# Reading a helical site on miRFP718nano

A phenylalanine sits at one end of our site, presenting its aromatic ring beside a stretch of greasy helical side chains edged with polar ones. It belongs to miRFP718nano, a small near-infrared fluorescent protein of bacterial origin. Our binder is a helical miniprotein of 84 residues.

Here is the target: MGSHHHHHHGRSAAGTMANLDKMLNTIVTEVRQFLQVDRLCVFKFEEDYSGNIIYEAVDDGWLSILKTHVRDCYFMETRGEEYLHGRYQAIADIHQANLAESYRDFLTQYQVRAIVAVPILKGKKLWGLFSAHQLAAPRSWQAWEIEFLKQQAVVMGIAIQQS

And here is the starting binder: MREVLESAVAILRKVQEEEEESSSGSSEEQDARALARIREYLRELAARASPEDARYINFLEKILASIIEFGLPFETVEAQAEAA

The predicted pose of the binder on its target:
């Protein structure tokens, strides 16, 4: 029984998927600790642009949203077209921001007070979102924090593309 | 923070040059050697850094190790180090 010689970097497809899970979990965990945010998560879109929270790091004492299925009307109607072209979200305080009430209620349901959400692109497709949440209080997101999150999302997208 | 980034980039370029000169062994063996050298240099850098800078260097070590172990191209490792 010989191992597969792959068409990629010397690893089987099964081994690559296990390593992808490890890598994405490591990124989520370490970014949360570095930025000192309450929750960091990866949301993966389905074909209809609903989606699921598939990776999460969250402080003890807060609600976990791992495996939550989310149906967000904006993404389902627009297929996230603007996020393909550089859109991201940064809200310092959902109670001060000019938001639709249904969206504010949605964020409140998940205990979110402040949020950054940046796209994870697989090639030219919007694969998911990388999102940092502050739950305890509002948070003034620094420009470097937003760019930092965007760059981690780029690394994740490259890894996803190569798996 | 800028000085830490420049040092981290210099470390990555040094390791890349060492692996190009060696140009031996499998891709997996090259990655393991590169990772070991990167971790060694980053830990030395962290030991001399301020607490704030050391925190960032420790983050980089863990992420870069994960990138290399996954098998992403070395350019991705460099891009990650430059990403702050």

Every structure and binding effect we discuss is a model prediction, and experiments might tell a different story.

That phenylalanine is the target's Phe34. The binder initially meets it with Arg55, Tyr56 and Phe59 of its third helix. This helix continues past the target's Glu30 and Met23, while the following loop and fourth helix face the target's Val155, Ile158 and Gln162. Each variant is built on the best design so far, the current lead, and compared with it.

## 1. Positions 59 and 66

Take isoleucine in place of Phe59 and aspartate in place of Ser66: the predicted effect on binding is unfavorable.

In the current lead, Phe59 nestles among the target's Glu30, Val31, Phe34 and Phe148, while Ser66 grazes its Met23 and Thr26. The variant has no reliable placement, so we can only infer a cause. Isoleucine lacks the ring's broad face, and aspartate brings charge to a largely nonpolar spot.

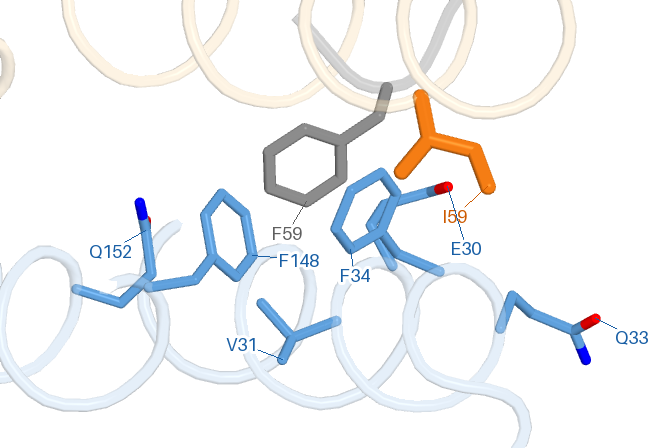
Isoleucine in place of Phe59 near the target's Val31, Phe34 and Phe148, with the old side chain gray, the new one orange and target residues blue. These views use one predicted model apiece and draw its polar contacts as dashes; the text counts only contacts that most of the models share.

## 2. Positions 62, 68 and 69

The binder receives phenylalanine in place of Lys62, lysine in place of Ile68 and glutamine in place of Glu69. Its predicted grip loosens greatly.

Lys62 forms a salt bridge with the target's Glu30, and Glu69 with its Lys22; Ile68 has no lasting partner. The variant cannot be placed dependably, but neither replacement can keep its charge pair, a plausible reason for the loss.

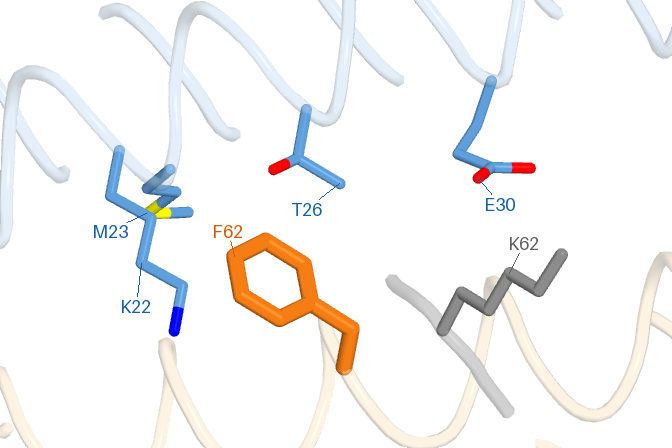
Phenylalanine in place of Lys62, with the target's Thr26 and Glu30.

## 3. Positions 59 and 76

The variant with glutamine in place of Phe59 and serine in place of Thr76 is expected to lose much of its affinity.

Its position on the target is uncertain. Glutamine offers a polar amide to the patch around Phe34, and serine removes a methyl group from helix four, where Thr76 touches the target's Ile158. Both probably sacrifice nonpolar contact.

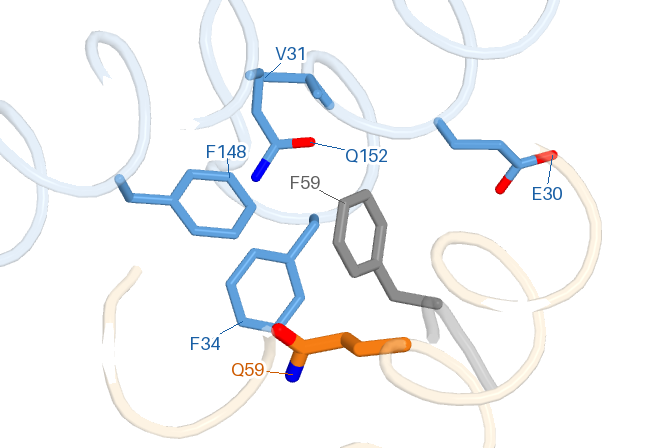
Glutamine in place of Phe59, overlaid on the earlier design's pose, near the target's Val31, Phe34 and Phe148.

## 4. Positions 55, 59 and 70

Now tyrosine in place of Arg55, glutamine in place of Phe59 and leucine in place of Phe70: strongly unfavorable for predicted binding.

Arg55 leans against the target's Phe34 and hydrogen-bonds to its backbone. Phe70, at the helix's other end, covers the target's Asn19, Leu20, Met23 and Ala159. With both ends altered and no trustworthy complex, we cannot divide the blame.

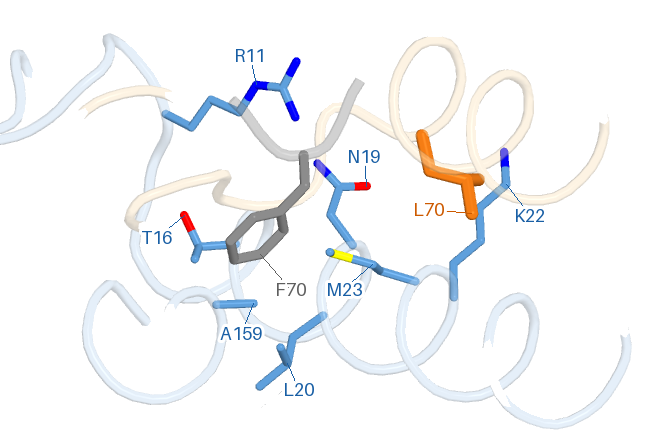
Leucine in place of Phe70, overlaid on the earlier design's pose, near the target's Asn19, Leu20, Met23 and Ala159.

## 5. Positions 63 and 66

We alter the binder with phenylalanine in place of Ile63 and aspartate in place of Ser66. Its modelled hold becomes far weaker.

Ile63 lies against the target's Ile27 and Glu30, midway along the interface. No convincing arrangement emerges for the variant. A ring may be too bulky here, and aspartate one turn along may again be costly to bury.

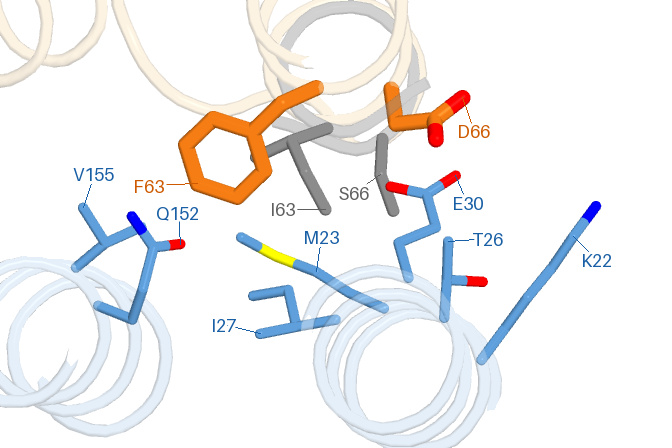
Phenylalanine in place of Ile63 and aspartate in place of Ser66, facing the target's Met23, Thr26, Ile27 and Glu30.

## 6. Positions 59, 68 and 70

With asparagine in place of Phe59, histidine in place of Ile68 and tyrosine in place of Phe70, computed affinity falls sharply.

Again the placement is unreliable. Position 68 has no regular contact to lose, and tyrosine preserves the ring at 70, though it adds a hydroxyl. The likeliest culprit is short, polar asparagine facing the target's aromatic patch.

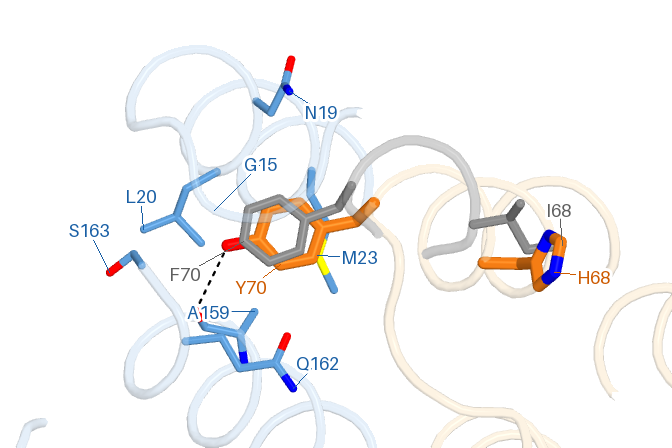
Tyrosine in place of Phe70 and histidine in place of Ile68, with the target's Asn19, Leu20, Met23 and Ala159.

## 7. Positions 63, 66 and 83

Consider valine in place of Ile63, alanine in place of Ser66 and asparagine in place of Ala83: favorable, by prediction.

Val63 keeps the contact with the target's Glu30 but gives up Ile27. Ala66 settles onto Met23 and Thr26, which serine only brushed, and Asn83 still touches Gln151. The binder's Thr76 also reaches the target's Val155. Small nonpolar side chains may let the helix sit closer, although no mutation is tested alone. All three carry forward in the current lead.

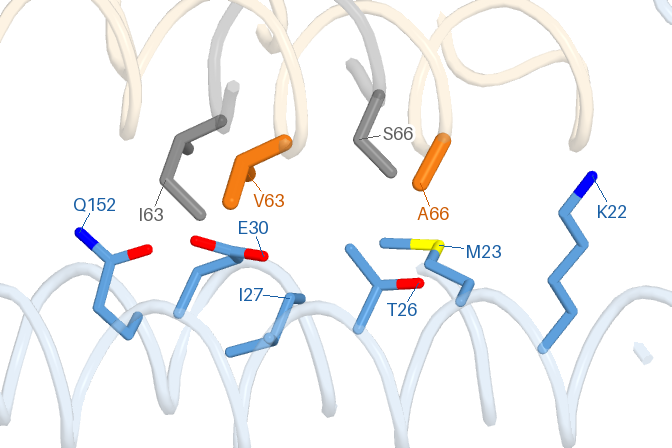
Valine in place of Ile63 and alanine in place of Ser66, opposite the target's Met23, Thr26, Ile27 and Glu30.

## 8. Positions 27 and 80

The binder takes glutamate in place of Ser27 and methionine in place of Gln80. Its predicted grip tightens.

Ser27, in helix two, skims the target's Gly10; Glu27 hydrogen-bonds to His8, part of the target's histidine tag, so I would be wary of relying on it. In helix four, Gln80's hydrogen bond to the target's Gln152 gives way to methionine lying against Gln151 and Val155, a reasonable match for a flexible, greasy chain.

The binder also moves. Its Met1 and Tyr56 reach the target's Phe148, while Val63 and Ala66 lose contacts. We keep both mutations, without knowing which matters more.

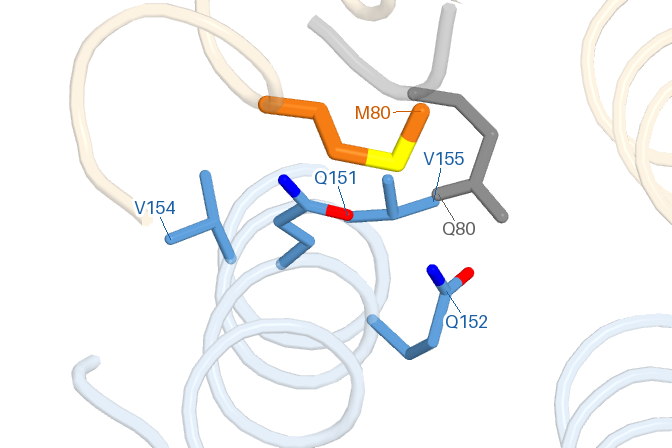
Methionine in place of Gln80, with the old binder overlaid on the new pose, beside the target's Gln151, Gln152 and Val155.

## 9. Positions 30, 59 and 62

The variant with histidine in place of Gln30, leucine in place of Phe59 and asparagine in place of Lys62 is predicted to bind far more weakly.

The binder's Gln30 has no steady partner. Leucine, though hydrophobic, lacks the ring facing the target's Phe34 and Phe148, and asparagine cannot form the salt bridge to its Glu30. Either could matter, since no dependable complex remains to inspect.

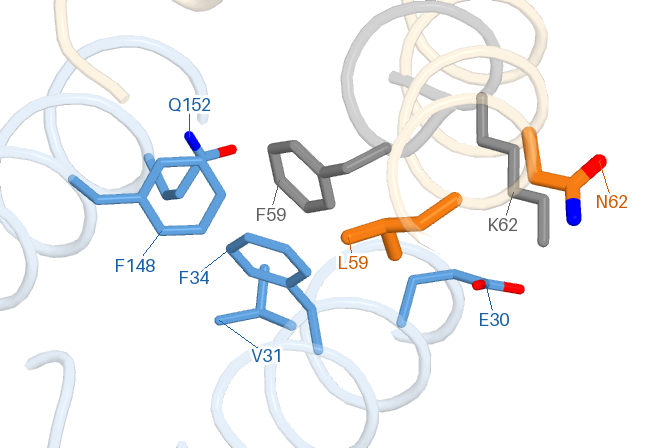
Leucine in place of Phe59 and asparagine in place of Lys62, near the target's Glu30, Phe34 and Phe148.

## 10. Positions 49 and 75

Next, serine in place of Ala49 and proline in place of Glu75: essentially no effect on predicted binding.

Neither position, one in a loop and one early in helix four, engages the target before or after. The binder resettles, gaining contact with the target's Met23 through Ala66 and Ile67 while losing it through Leu72. These exchanges may cancel, and the current lead stays.

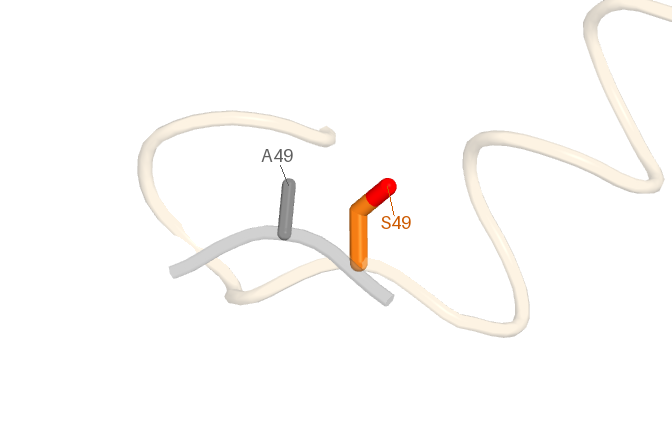
Serine in place of Ala49, with no target residue close enough to show.

## 11. Positions 27, 66 and 72

The binder is given isoleucine in place of Glu27, glutamate in place of Ala66 and lysine in place of Leu72. Its computed hold slackens greatly.

Leu72 reaches from the loop to the target's Met23, Ile158, Ala159 and Gln162. The variant has no credible placement, but it would put charges at both 66 and 72, beside Met23, where shedding water should be expensive. Isoleucine also cannot keep the hydrogen bond to His8.

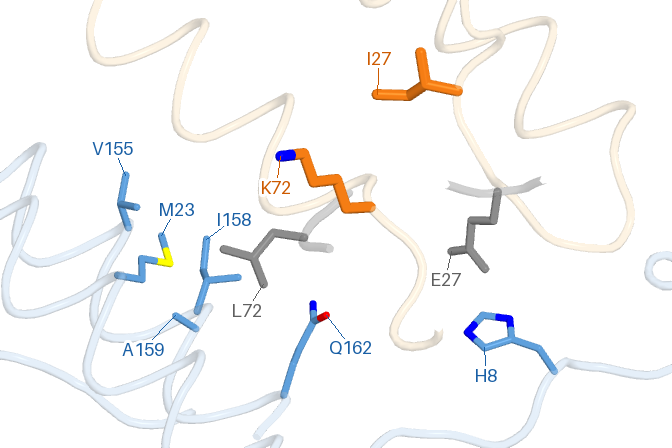
Lysine in place of Leu72 and isoleucine in place of Glu27, overlaid on the earlier design's pose, with the target's His8, Met23, Ile158 and Gln162.

## 12. Positions 53 and 70

The variant carrying threonine in place of Asp53 and alanine in place of Phe70 is expected to lose affinity.

Position 53 stays clear of the target. Of the ring's partners, Ala70 retains only Asn19. As the binder shifts, Val63 and Ala66 gain contacts, but Ile67 leaves the target's Val155 and Leu72 leaves its Ile158. In this setting, the gains apparently fail to cover the losses.

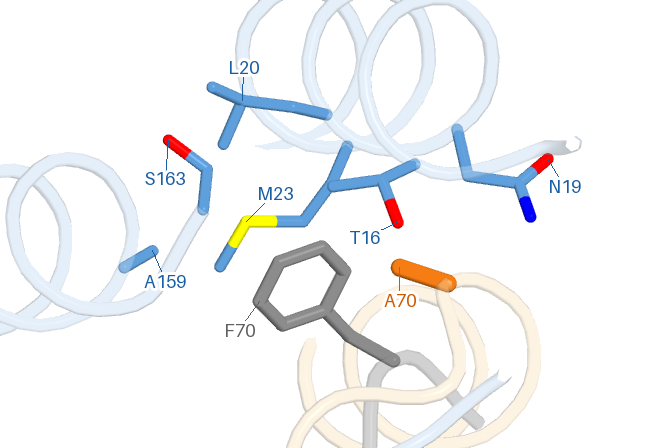
Alanine in place of Phe70, near the target's Asn19, Leu20, Met23 and Ala159.

## 13. Positions 55, 56 and 59

Take valine in place of Arg55, phenylalanine in place of Tyr56 and serine in place of Phe59: unfavorable for modelled binding.

Val55 touches the target's Gln33 and loses the backbone hydrogen bond to Phe34. Phe56 keeps Phe34 but trades Phe148 for Gln36. Ser59 touches Phe34 and hydrogen-bonds to Glu30, yet abandons Val31, Phe148 and Gln152. The binder's Lys62 loses its salt bridge too. A new polar bond seems poor compensation for all this.

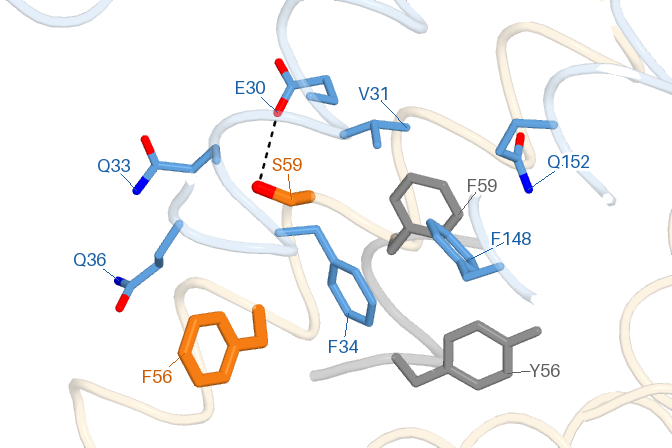
Serine in place of Phe59 and phenylalanine in place of Tyr56, around the target's Glu30, Phe34, Gln36 and Phe148.

## 14. Positions 38 and 75

We alter the binder with valine in place of Ile38 and proline in place of Glu75. Its predicted grip stays much as it was.

Neither Ile38, in helix two, nor Glu75 holds the target, and nor do their replacements. Contacts with the target's Met23 again pass from Leu72 to Ala66 and Ile67. Proline appears tolerated near the start of helix four, but we carry neither mutation forward.

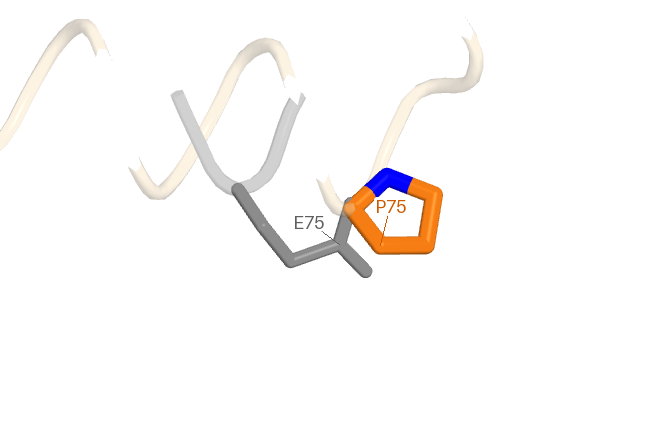
Proline in place of Glu75, with the old binder overlaid on the new pose and no target residue near enough to draw.

## 15. Positions 6, 67 and 70

The variant with lysine in place of Glu6, alanine in place of Ile67 and alanine in place of Phe70 is predicted to gain affinity.

Position 6, in helix one, has no lasting target contact either way. Ala67 gives up the target's Val155 and only skims Met23. Ala70 touches Asn19 and Met23, and its backbone hydrogen-bonds to Asn19. The binder reseats, bringing Val63 against the target's Ile27 and Ala66 against Met23 and Thr26, while Met1 lets go.

Remember that alanine at 70 accompanied a predicted loss in variant 12. Perhaps shrinking 67 and 70 together allows a closer approach, though Lys6 may contribute. All three mutations enter the current lead.

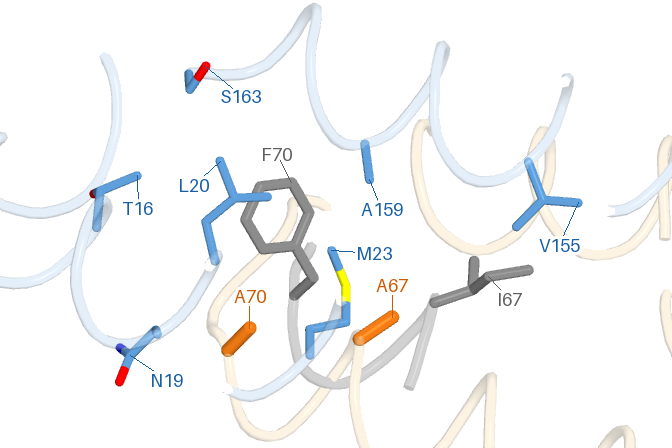
Alanine in place of both Phe70 and Ile67, near the target's Asn19, Met23 and Val155.

## 16. Positions 21, 69 and 76

Now alanine in place of Glu21, asparagine in place of Glu69 and tyrosine in place of Thr76: unfavorable for predicted binding.

Position 21 stays out of contact. Glu69 now only grazes the target's Asn19, whereas Asn69 makes a backbone hydrogen bond to it. Tyr76 exchanges threonine's hydrogen bond to Gln162 for one to Gln152 and reaches Met23 and Val155. But the binder's Met80 and Asn83 both lose the target's Ile158. The large ring may be displacing helix four.

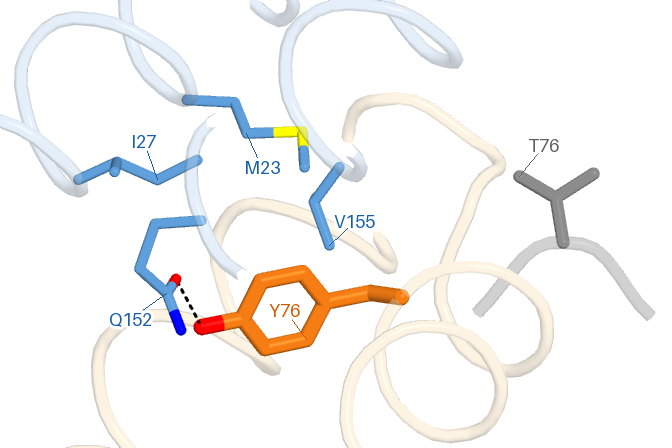
Tyrosine in place of Thr76, with the old binder overlaid on the new pose, among the target's Met23, Ile27, Gln152 and Val155.

## What the target wants

Our best design is variant 15, which combines its own mutations with those of variants 7 and 8. It is predicted to bind far better than the start, with a confidently modelled interface.

Its sequence is: MREVLKSAVAILRKVQEEEEESSSGSEEEQDARALARIREYLRELAARASPEDARYINFLEKVLAAAIEAGLPFETVEAMAENA

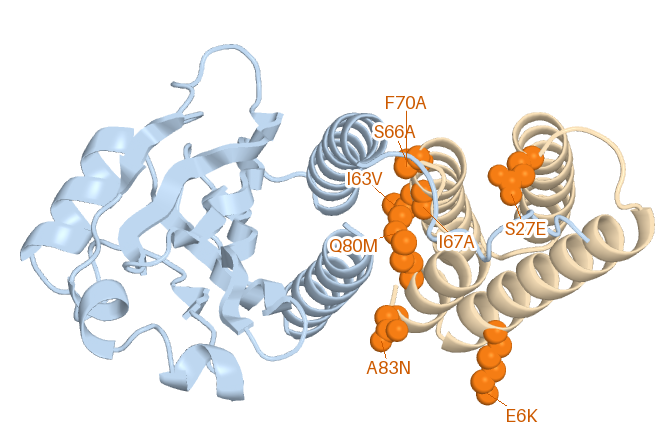
The whole final complex, with the target pale blue, the binder pale orange and side chains that differ from the start as orange spheres.

The predictions favor an aromatic anchor at the target's Phe34 and Phe148, supplied by the binder's Phe59 and Tyr56, with Arg55 bonding to Phe34's backbone. Every variant replacing Phe59 fares worse, although each carries other mutations. Next to this anchor, they favor keeping Lys62 positive to pair with the target's Glu30.

Along the target's Ile27, Thr26, Met23 and Asn19, they favor a low, nonpolar face: valine at binder position 63, alanine at 66, and alanines at 67 and 70 together. Beyond that, Leu72 and Met80 provide greasy side chains for the surface around the target's Ile158 and Ala159, while compact Thr76 bonds to its Gln162. The binder's Asp31 also pairs with the target's Arg11, though that lies in the tag region.

The same predictions caution against charge at binder positions 66 and 72, bulky rings at 63 and 76, and giving up the ring at 59 or the charge at 62.